Designing a small protein binder for Rhizobium UspA

The target is the universal stress protein UspA from Rhizobium: MYNTVVCAIGRGSRERTQQLITAASMLVAPNGKLHLVHVLDGLASSSAFPDEWDMGVIADVEKTLVRALRSTGTSASVHVREGRPSEGVVALLNEVHADLVVIVSHRDDALEHVFGSVLDHVVRNAPCSIHILRTTA

The starting design is a 78-residue minibinder: MSREERRRRYEEFKEEARPEFEERLKNTGGSITFQLGDKRITFTLDEDDDWEADLDRILELLFNAYLRNPDGPIELVN

Computed backbone of the complex, before any changes:
């Protein structure tokens, strides 16, 4: 059981997102805090579209995470950021003084390569304990 | 260190660690925890039959972490 848990949410289905939230919430101490973070890669959102489209994407991600929290009956702070996912996750860990980060690693080779660099960076640089969920979904 | 020496050390690490990982995986129902310095690193693995690929990935991550912090042991916990 941990006092301040950050759950790094990547791309995925609503069901998968709910499963990740549920798993992370089970690791939170009774008076602990849960934070969800999603870091949008700026290259994915920036070059071909206007600025209001970027703000719309952020708001949509925030709404999706809030719906997932409501669906699971979970209370958490939601953080949607732009930038490199590996750096954005570690920055939040330091900002909230997390004692645990929960991240997912997929078996899909294409997603594994991208998320694997985030996992590698977090394993090397996190100031806290790490819980890695390996899934096929 | 040279590429050949790094590869040799990785193969030695993997060969020493794999049997213990496999035993722990059977006993823990797919959750493996390591102590790396002051941190715990826990892997929760799916209950599918392709665990060997997951284990190789886990060992690679641990070896890379060990090379960064060679003074601390990597210990299985549970």

Every structure and binding outcome here comes from computation rather than experiment.

1. What does I41->Q/L61->Y do to the starting design, our first baseline? Computed binding goes down sharply, and the binder has no reliable placement. In the baseline, strand residue I41 lies near target V123, I130 and I132, while L61, on the second helix, rests against target L119 and D120. A polar amide and a bulky phenol may suit this largely greasy surface poorly, though either could be responsible.

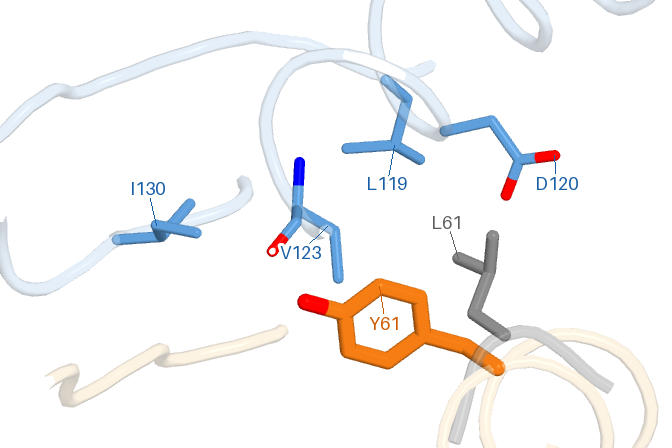
L61->Y is overlaid on the earlier pose near target L119, D120, V123 and I130, with the old side chain gray, the new one orange and the target blue. In every panel, a dashed line is a polar contact in that particular model; some don't hold up in repeat predictions, and the text doesn't count them.

2. How does T42->L/T44->N/D46->H/R68->W fare? It ranks lower, again without a dependable pose. Baseline T42, T44 and D46 form backbone hydrogen bonds along target I130, I132 and R134, pairing strand with strand, while R68 lies against target R124. Changing so much of the paired segment may unsettle it, but no single cause can be picked out.

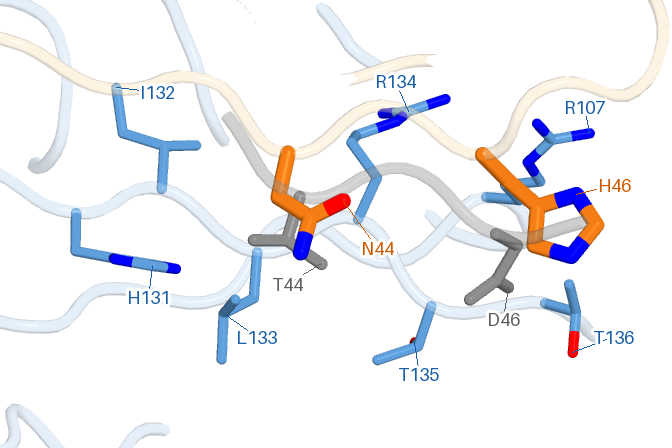
T44->N and D46->H are shown with target R107 and the stretch from H131 to T136.

3. What comes of K39->R/R57->Q? Predicted binding is unchanged, so the baseline stays. Like lysine, R39 donates hydrogen bonds to the backbone of target V123 and A126 and touches C128. On the helix, Q57 gives up a salt bridge to target E112 and settles against V114 and F115, perhaps an even trade.

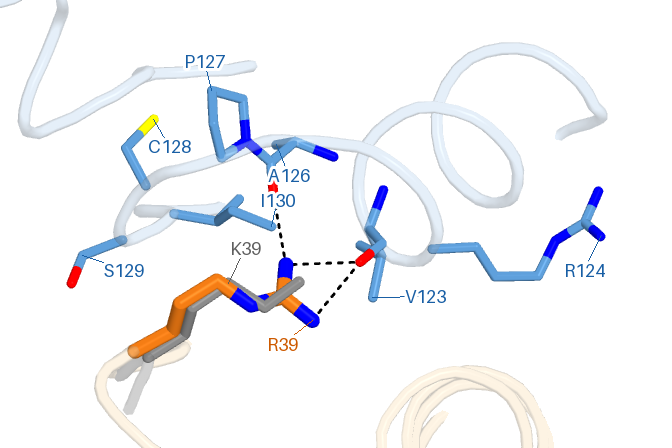
K39->R is shown with target V123, R124 and A126 through I130.

4. And K39->V/T42->L/D50->E/D54->W? The design ranks far lower, and its position on the target is uncertain. Valine cannot make the side-chain hydrogen bonds of K39, and tryptophan cannot replace the salt bridges from D54 to target R107 and R134. Those losses are plausible causes, although the mutations at strand position 42 and loop position 50 may contribute.

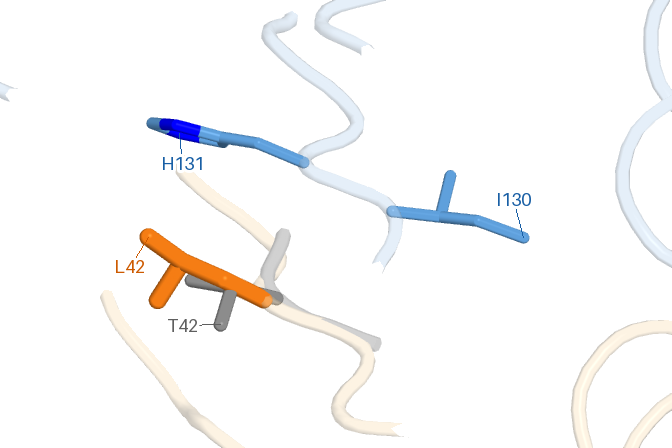
T42->L is shown beside target I130 and H131.

5. What happens with T44->Q/R68->A? Predicted binding is improved, and this becomes the baseline. Q44 keeps the hydrogen bond to target H131, the contact with L133 and the backbone pairing. A68 removes a positive charge that sat close to target R124. Relief of that repulsion is a likely explanation, though the mutations are not tested separately.

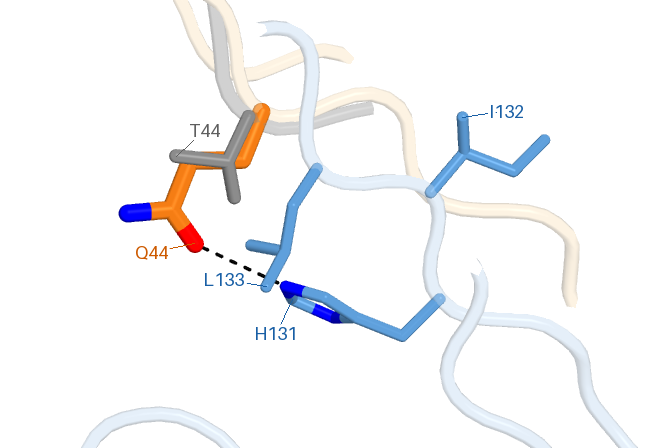
T44->Q is shown with target H131, I132 and L133.

6. Where does R40->Q/Q44->N/A53->V/R57->T rank? About level with the baseline, which stays. Q40 holds target S129 and I130 through its backbone, as arginine does. The shorter N44 loses the hydrogen bond to target H131, T57 loses contact with F115, and V53 only grazes R107. The preserved strand pairing may be why these losses matter little.

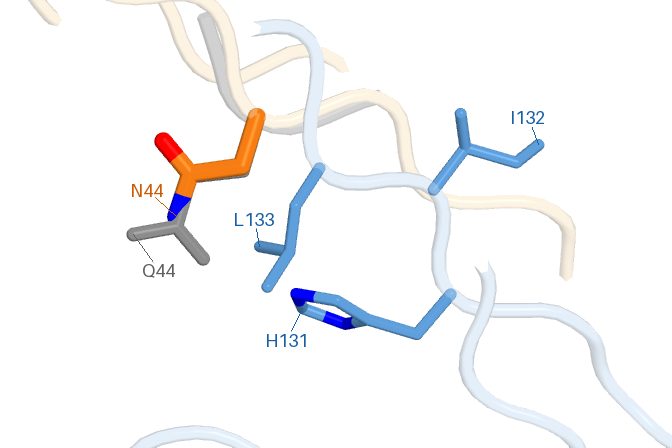
Q44->N is shown with target H131, I132 and L133.

7. What is the effect of K39->R/R57->V? Computed binding goes up, and both mutations are carried forward. R39 retains the lysine's contacts, while V57 lies against target R134 instead of F115. Since R39 also appears in the neutral trial 3, valine is the tempting explanation: it removes a positive charge near a target arginine. The baseline has changed since then, however, so the credit is uncertain.

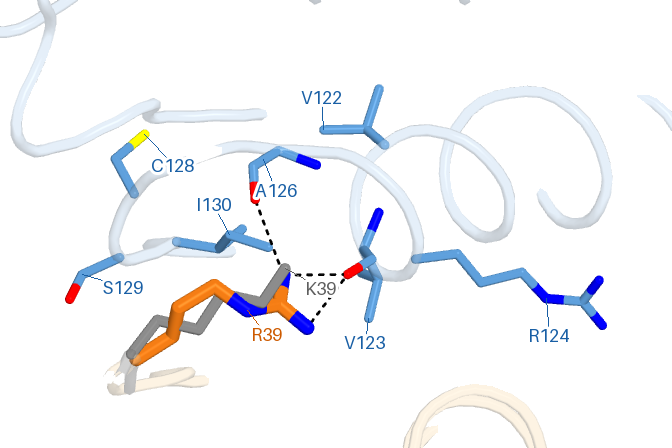
K39->R is shown with target V122, V123, R124, A126, C128, S129 and I130.

8. What about D54->E/L61->I? The pair is predicted to be neutral and is set aside. The longer E54 still forms salt bridges with target R107 and R134, and I61 shifts from target L119 and D120 to V123. Each mutation preserves the side chain's chemical character, which fits the result.

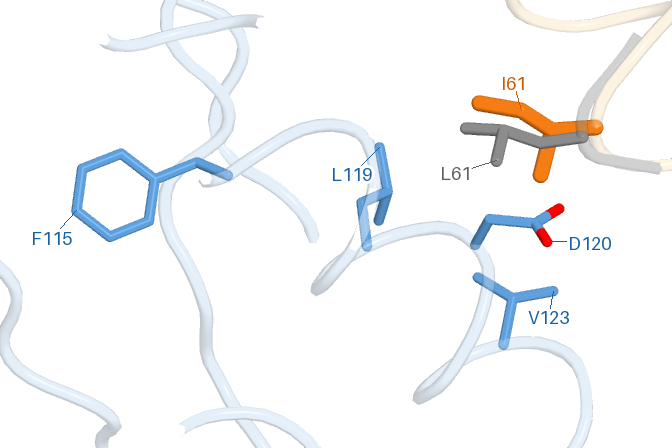
L61->I is shown with target F115, L119, D120 and V123.

9. How does D54->E/E60->I/L61->I/N64->I compare? It is predicted to bind more tightly and becomes the baseline. E60 and N64 made little contact, whereas I60 covers target L111, V114 and F115, and I64 meets F115, D120, V123 and R124. The other two mutations were neutral in trial 8, so the gain points to this added pair, probably because it buries hydrophobic surface under the binder's helix.

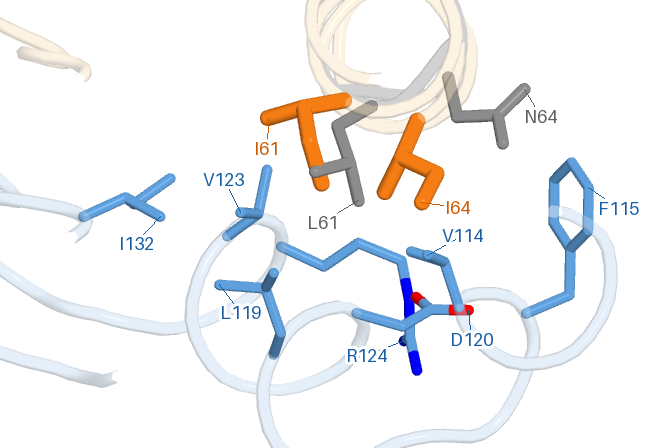
N64->I and L61->I are shown with target V114, F115, L119, D120, V123, R124 and I132.

10. What follows from R39->W/F63->N? Predicted binding is greatly reduced. W39 leans on target C128 and S129 but lacks the hydrogen bonds to the V123 and A126 backbone. On the helix, the small, polar N63 loses the contact that phenylalanine makes with target F115. Either loss could account for the drop.

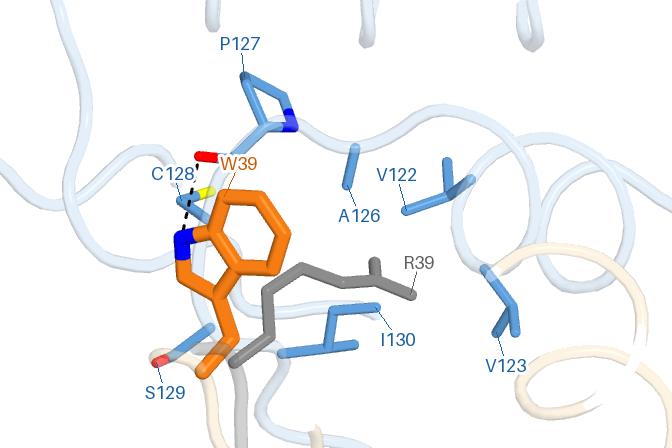
R39->W is shown with target V122, V123 and A126 through I130.

11. What does L36->H/R40->K/T42->V/A53->E bring? It ranks higher, and all four mutations join the baseline. K40 and V42 keep the same backbone pairing, with V42 still against target H131. H36 has no lasting contact, and E53 only brushes target R107. Valine suits a strand, and glutamate may complement the nearby arginine, but the contacts do not explain the gain.

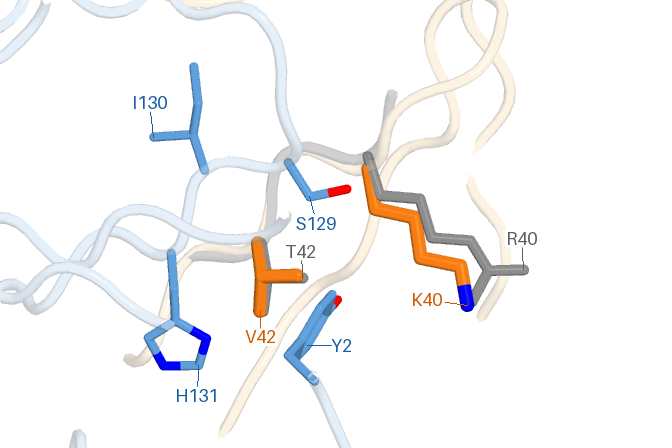
T42->V and R40->K are shown with target Y2, S129, I130 and H131.

12. How do the phenylalanines of R39->F/I41->F fare? They are predicted to be strongly deleterious. F39 lies on target P127 and C128, and F41 makes fuller contact with V123 and I130 than isoleucine does. Yet the hydrogen bonds from position 39 disappear, as they do with tryptophan. Extra packing apparently cannot replace them, although F41 may also crowd the interface.

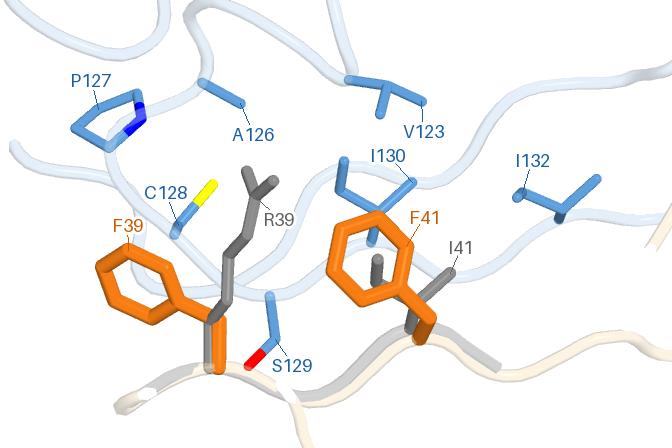
R39->F and I41->F are shown with target V123, A126 through I130, and I132.

13. What is predicted for R7->L/Q44->I/V57->E/F63->I? Computed binding falls steeply. L7, on the first helix, gives up a salt bridge to target E112, I44 loses the hydrogen bond to H131, and I63 no longer reaches F115. E57 gains a salt bridge to target R134 and a hydrogen bond to S105 but leaves L111. These new polar contacts seem insufficient to offset the other changes.

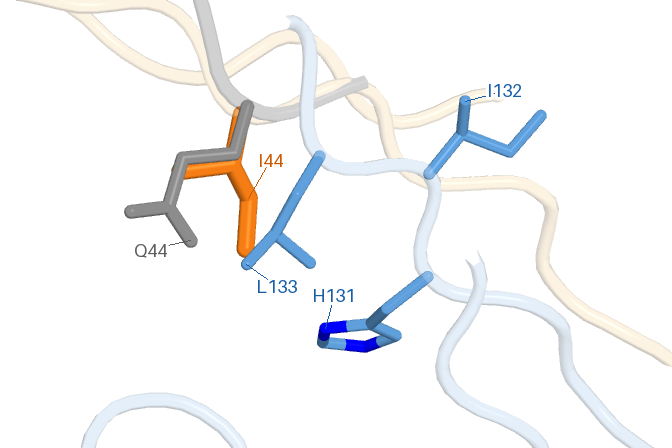
Q44->I is shown with target H131, I132 and L133.

14. Where does L45->F/D56->Y/F63->M/A68->V land? Far below the baseline in the ranking. Each new side chain keeps its predecessor's target partner: R134 for F45, L111 for Y56, F115 for M63 and R124 for V68. Elsewhere, binder R6 loses target F115 and binder I60 loses L111. The helices may sit less well, but these small changes do not clearly explain so large a drop.

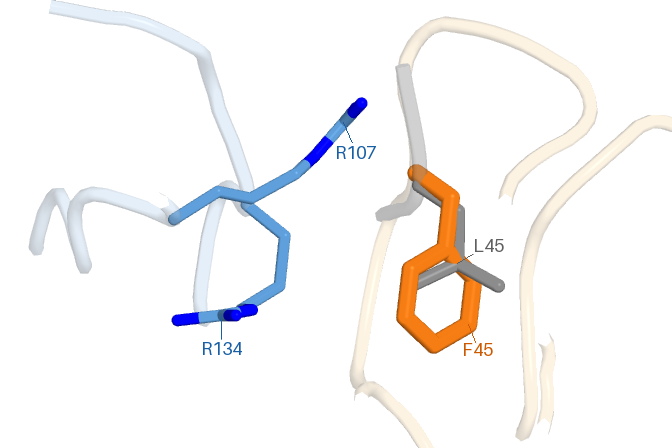
L45->F is shown with target R107 and R134.

15. What results from Q44->L/I60->H/I64->H/A68->Q? The design is predicted to bind much more weakly. Both histidines hydrogen-bond to target D120, and H64 also to R124, but H60 abandons L111, V114 and F115, and H64 leaves F115 too. L44 loses target H131, while Q68 stays against R124. Together with trial 9, this suggests that covering the hydrophobic patch is worth more than nearby hydrogen bonds.

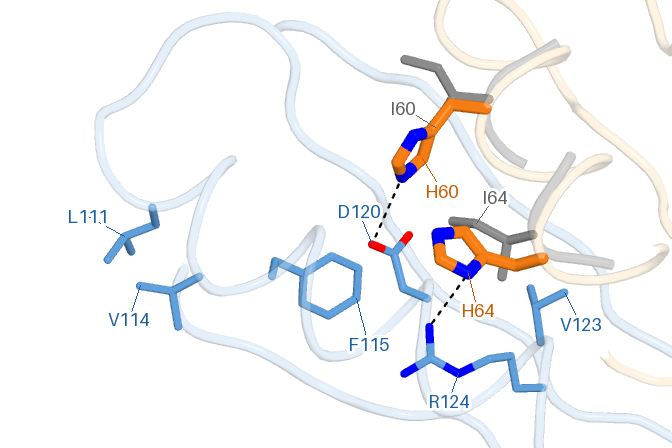
I64->H and I60->H are shown with target L111, V114, F115, D120, V123 and R124.

16. And R39->H/V42->L/E54->D/I64->T? This variant ranks much lower. H39 bonds to the backbone of target P127 instead of V123 and A126, and T64 trades contact with F115 for a hydrogen bond to D120. L42 and D54 keep the existing contacts. Positions 39 and 64 are therefore the likelier culprits, although every variant carrying L42 has also ranked lower.

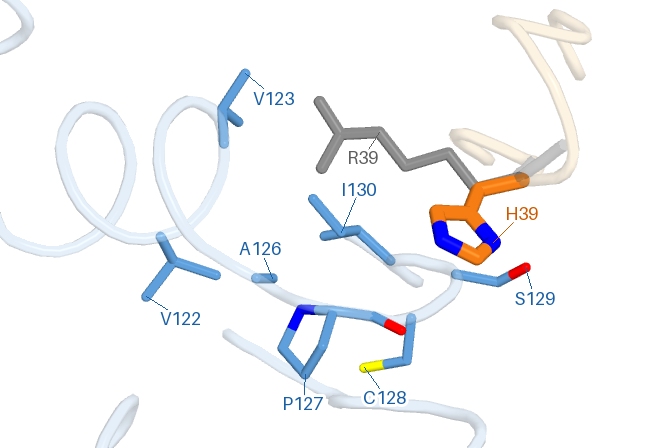
R39->H is shown with target V122, V123 and A126 through I130.

17. What do we get from L45->Y/V57->F? Predicted binding is essentially unchanged, and neither mutation is kept. Y45 rests on target R134 as leucine does. F57 extends beyond valine's partners, target L111 and R134, to S105, V114, L119 and I132. There appears to be room for a ring here, but more contact does not guarantee a better design.

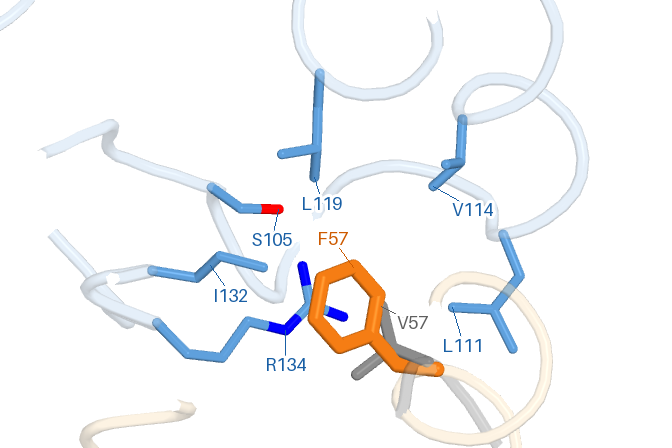
V57->F is shown with target S105, L111, V114, L119, I132 and R134.

18. How does D49->Q/I61->Q turn out? Computed binding goes down markedly. In the loop, Q49 gains a hydrogen bond to target R107 but removes a negative charge near it. Q61 still touches target L119 and V123, now placing an amide against hydrocarbon side chains. The cost of burying that polar group is a plausible cause, though it is not isolated.

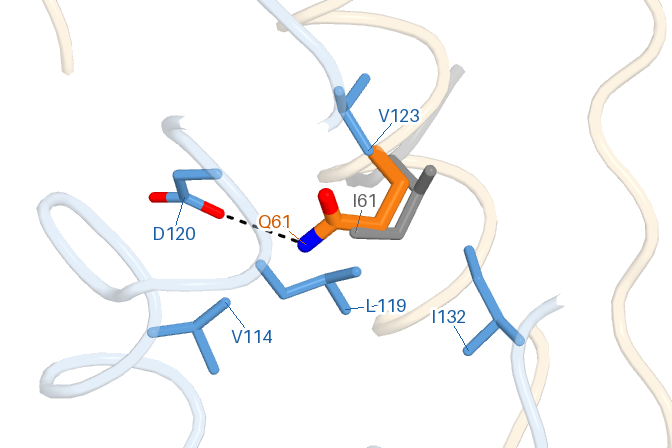
I61->Q is shown with target V114, L119, D120, V123 and I132.

19. What does R39->L/K40->L/V57->D/F63->L do? It is predicted to be highly deleterious. L39 keeps only its contact with target C128, and L63 loses F115, while L40 preserves the strand pairing. D57 adds a salt bridge to target R134 but brings a charge against L111. The losses at 39 and 63 echo trial 10 and may again be the main cost.

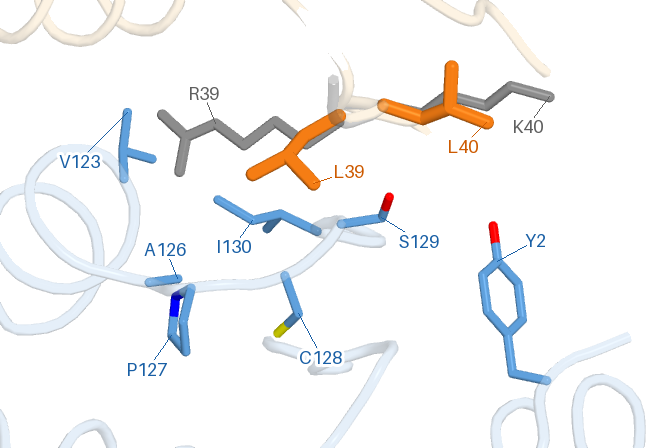
R39->L and K40->L are shown with target Y2, V123 and A126 through I130.

The best design is the one from trial 11, which includes the mutations kept in trials 5, 7 and 9. It ranks far higher than the start, and its interface is predicted with confidence.

Its sequence is: MSREERRRRYEEFKEEARPEFEERLKNTGGSITFQHGDRKIVFQLDEDDDWEEELDVILIILFIAYLANPDGPIELVN

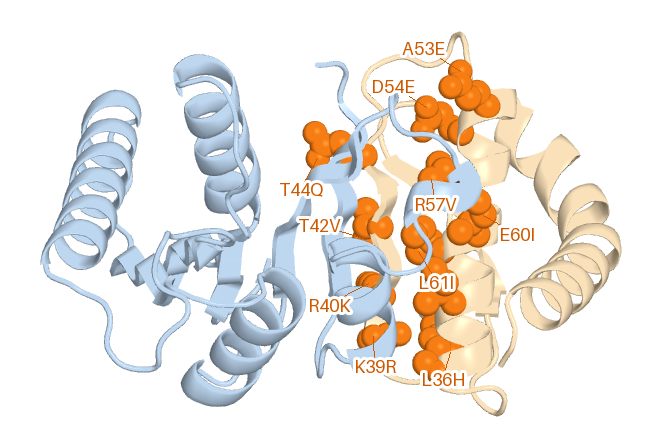
The final complex is shown with the target pale blue, the binder pale orange and the side chains that differ from the start as orange spheres.

So what does this target want from a binder? The predictions favor a strand whose positions 40, 42 and 44 pair through their backbone with target S129 to R134. Lysine or arginine at 40, valine or threonine at 42 and glutamine at 44 suit it. Position 39 calls for a long, positive hydrogen-bond donor, arginine or lysine, that reaches the backbone of target V123 and A126.

On the helix, the predictions favor hydrophobic side chains over target L111, V114, F115, L119 and V123: valine at 57, isoleucine at 60, 61 and 64, and phenylalanine at 63. An acidic residue at 54 pairs with target R107 and R134, and alanine at 68 avoids a like charge beside R124.

They disfavor aromatic or aliphatic replacements at 39, leucine at 42, acids at 57, polar residues at 60, 61 and 64, and replacing I41 or F63. Because these mutations were all made in combination, each warning is an inference from the pattern across trials.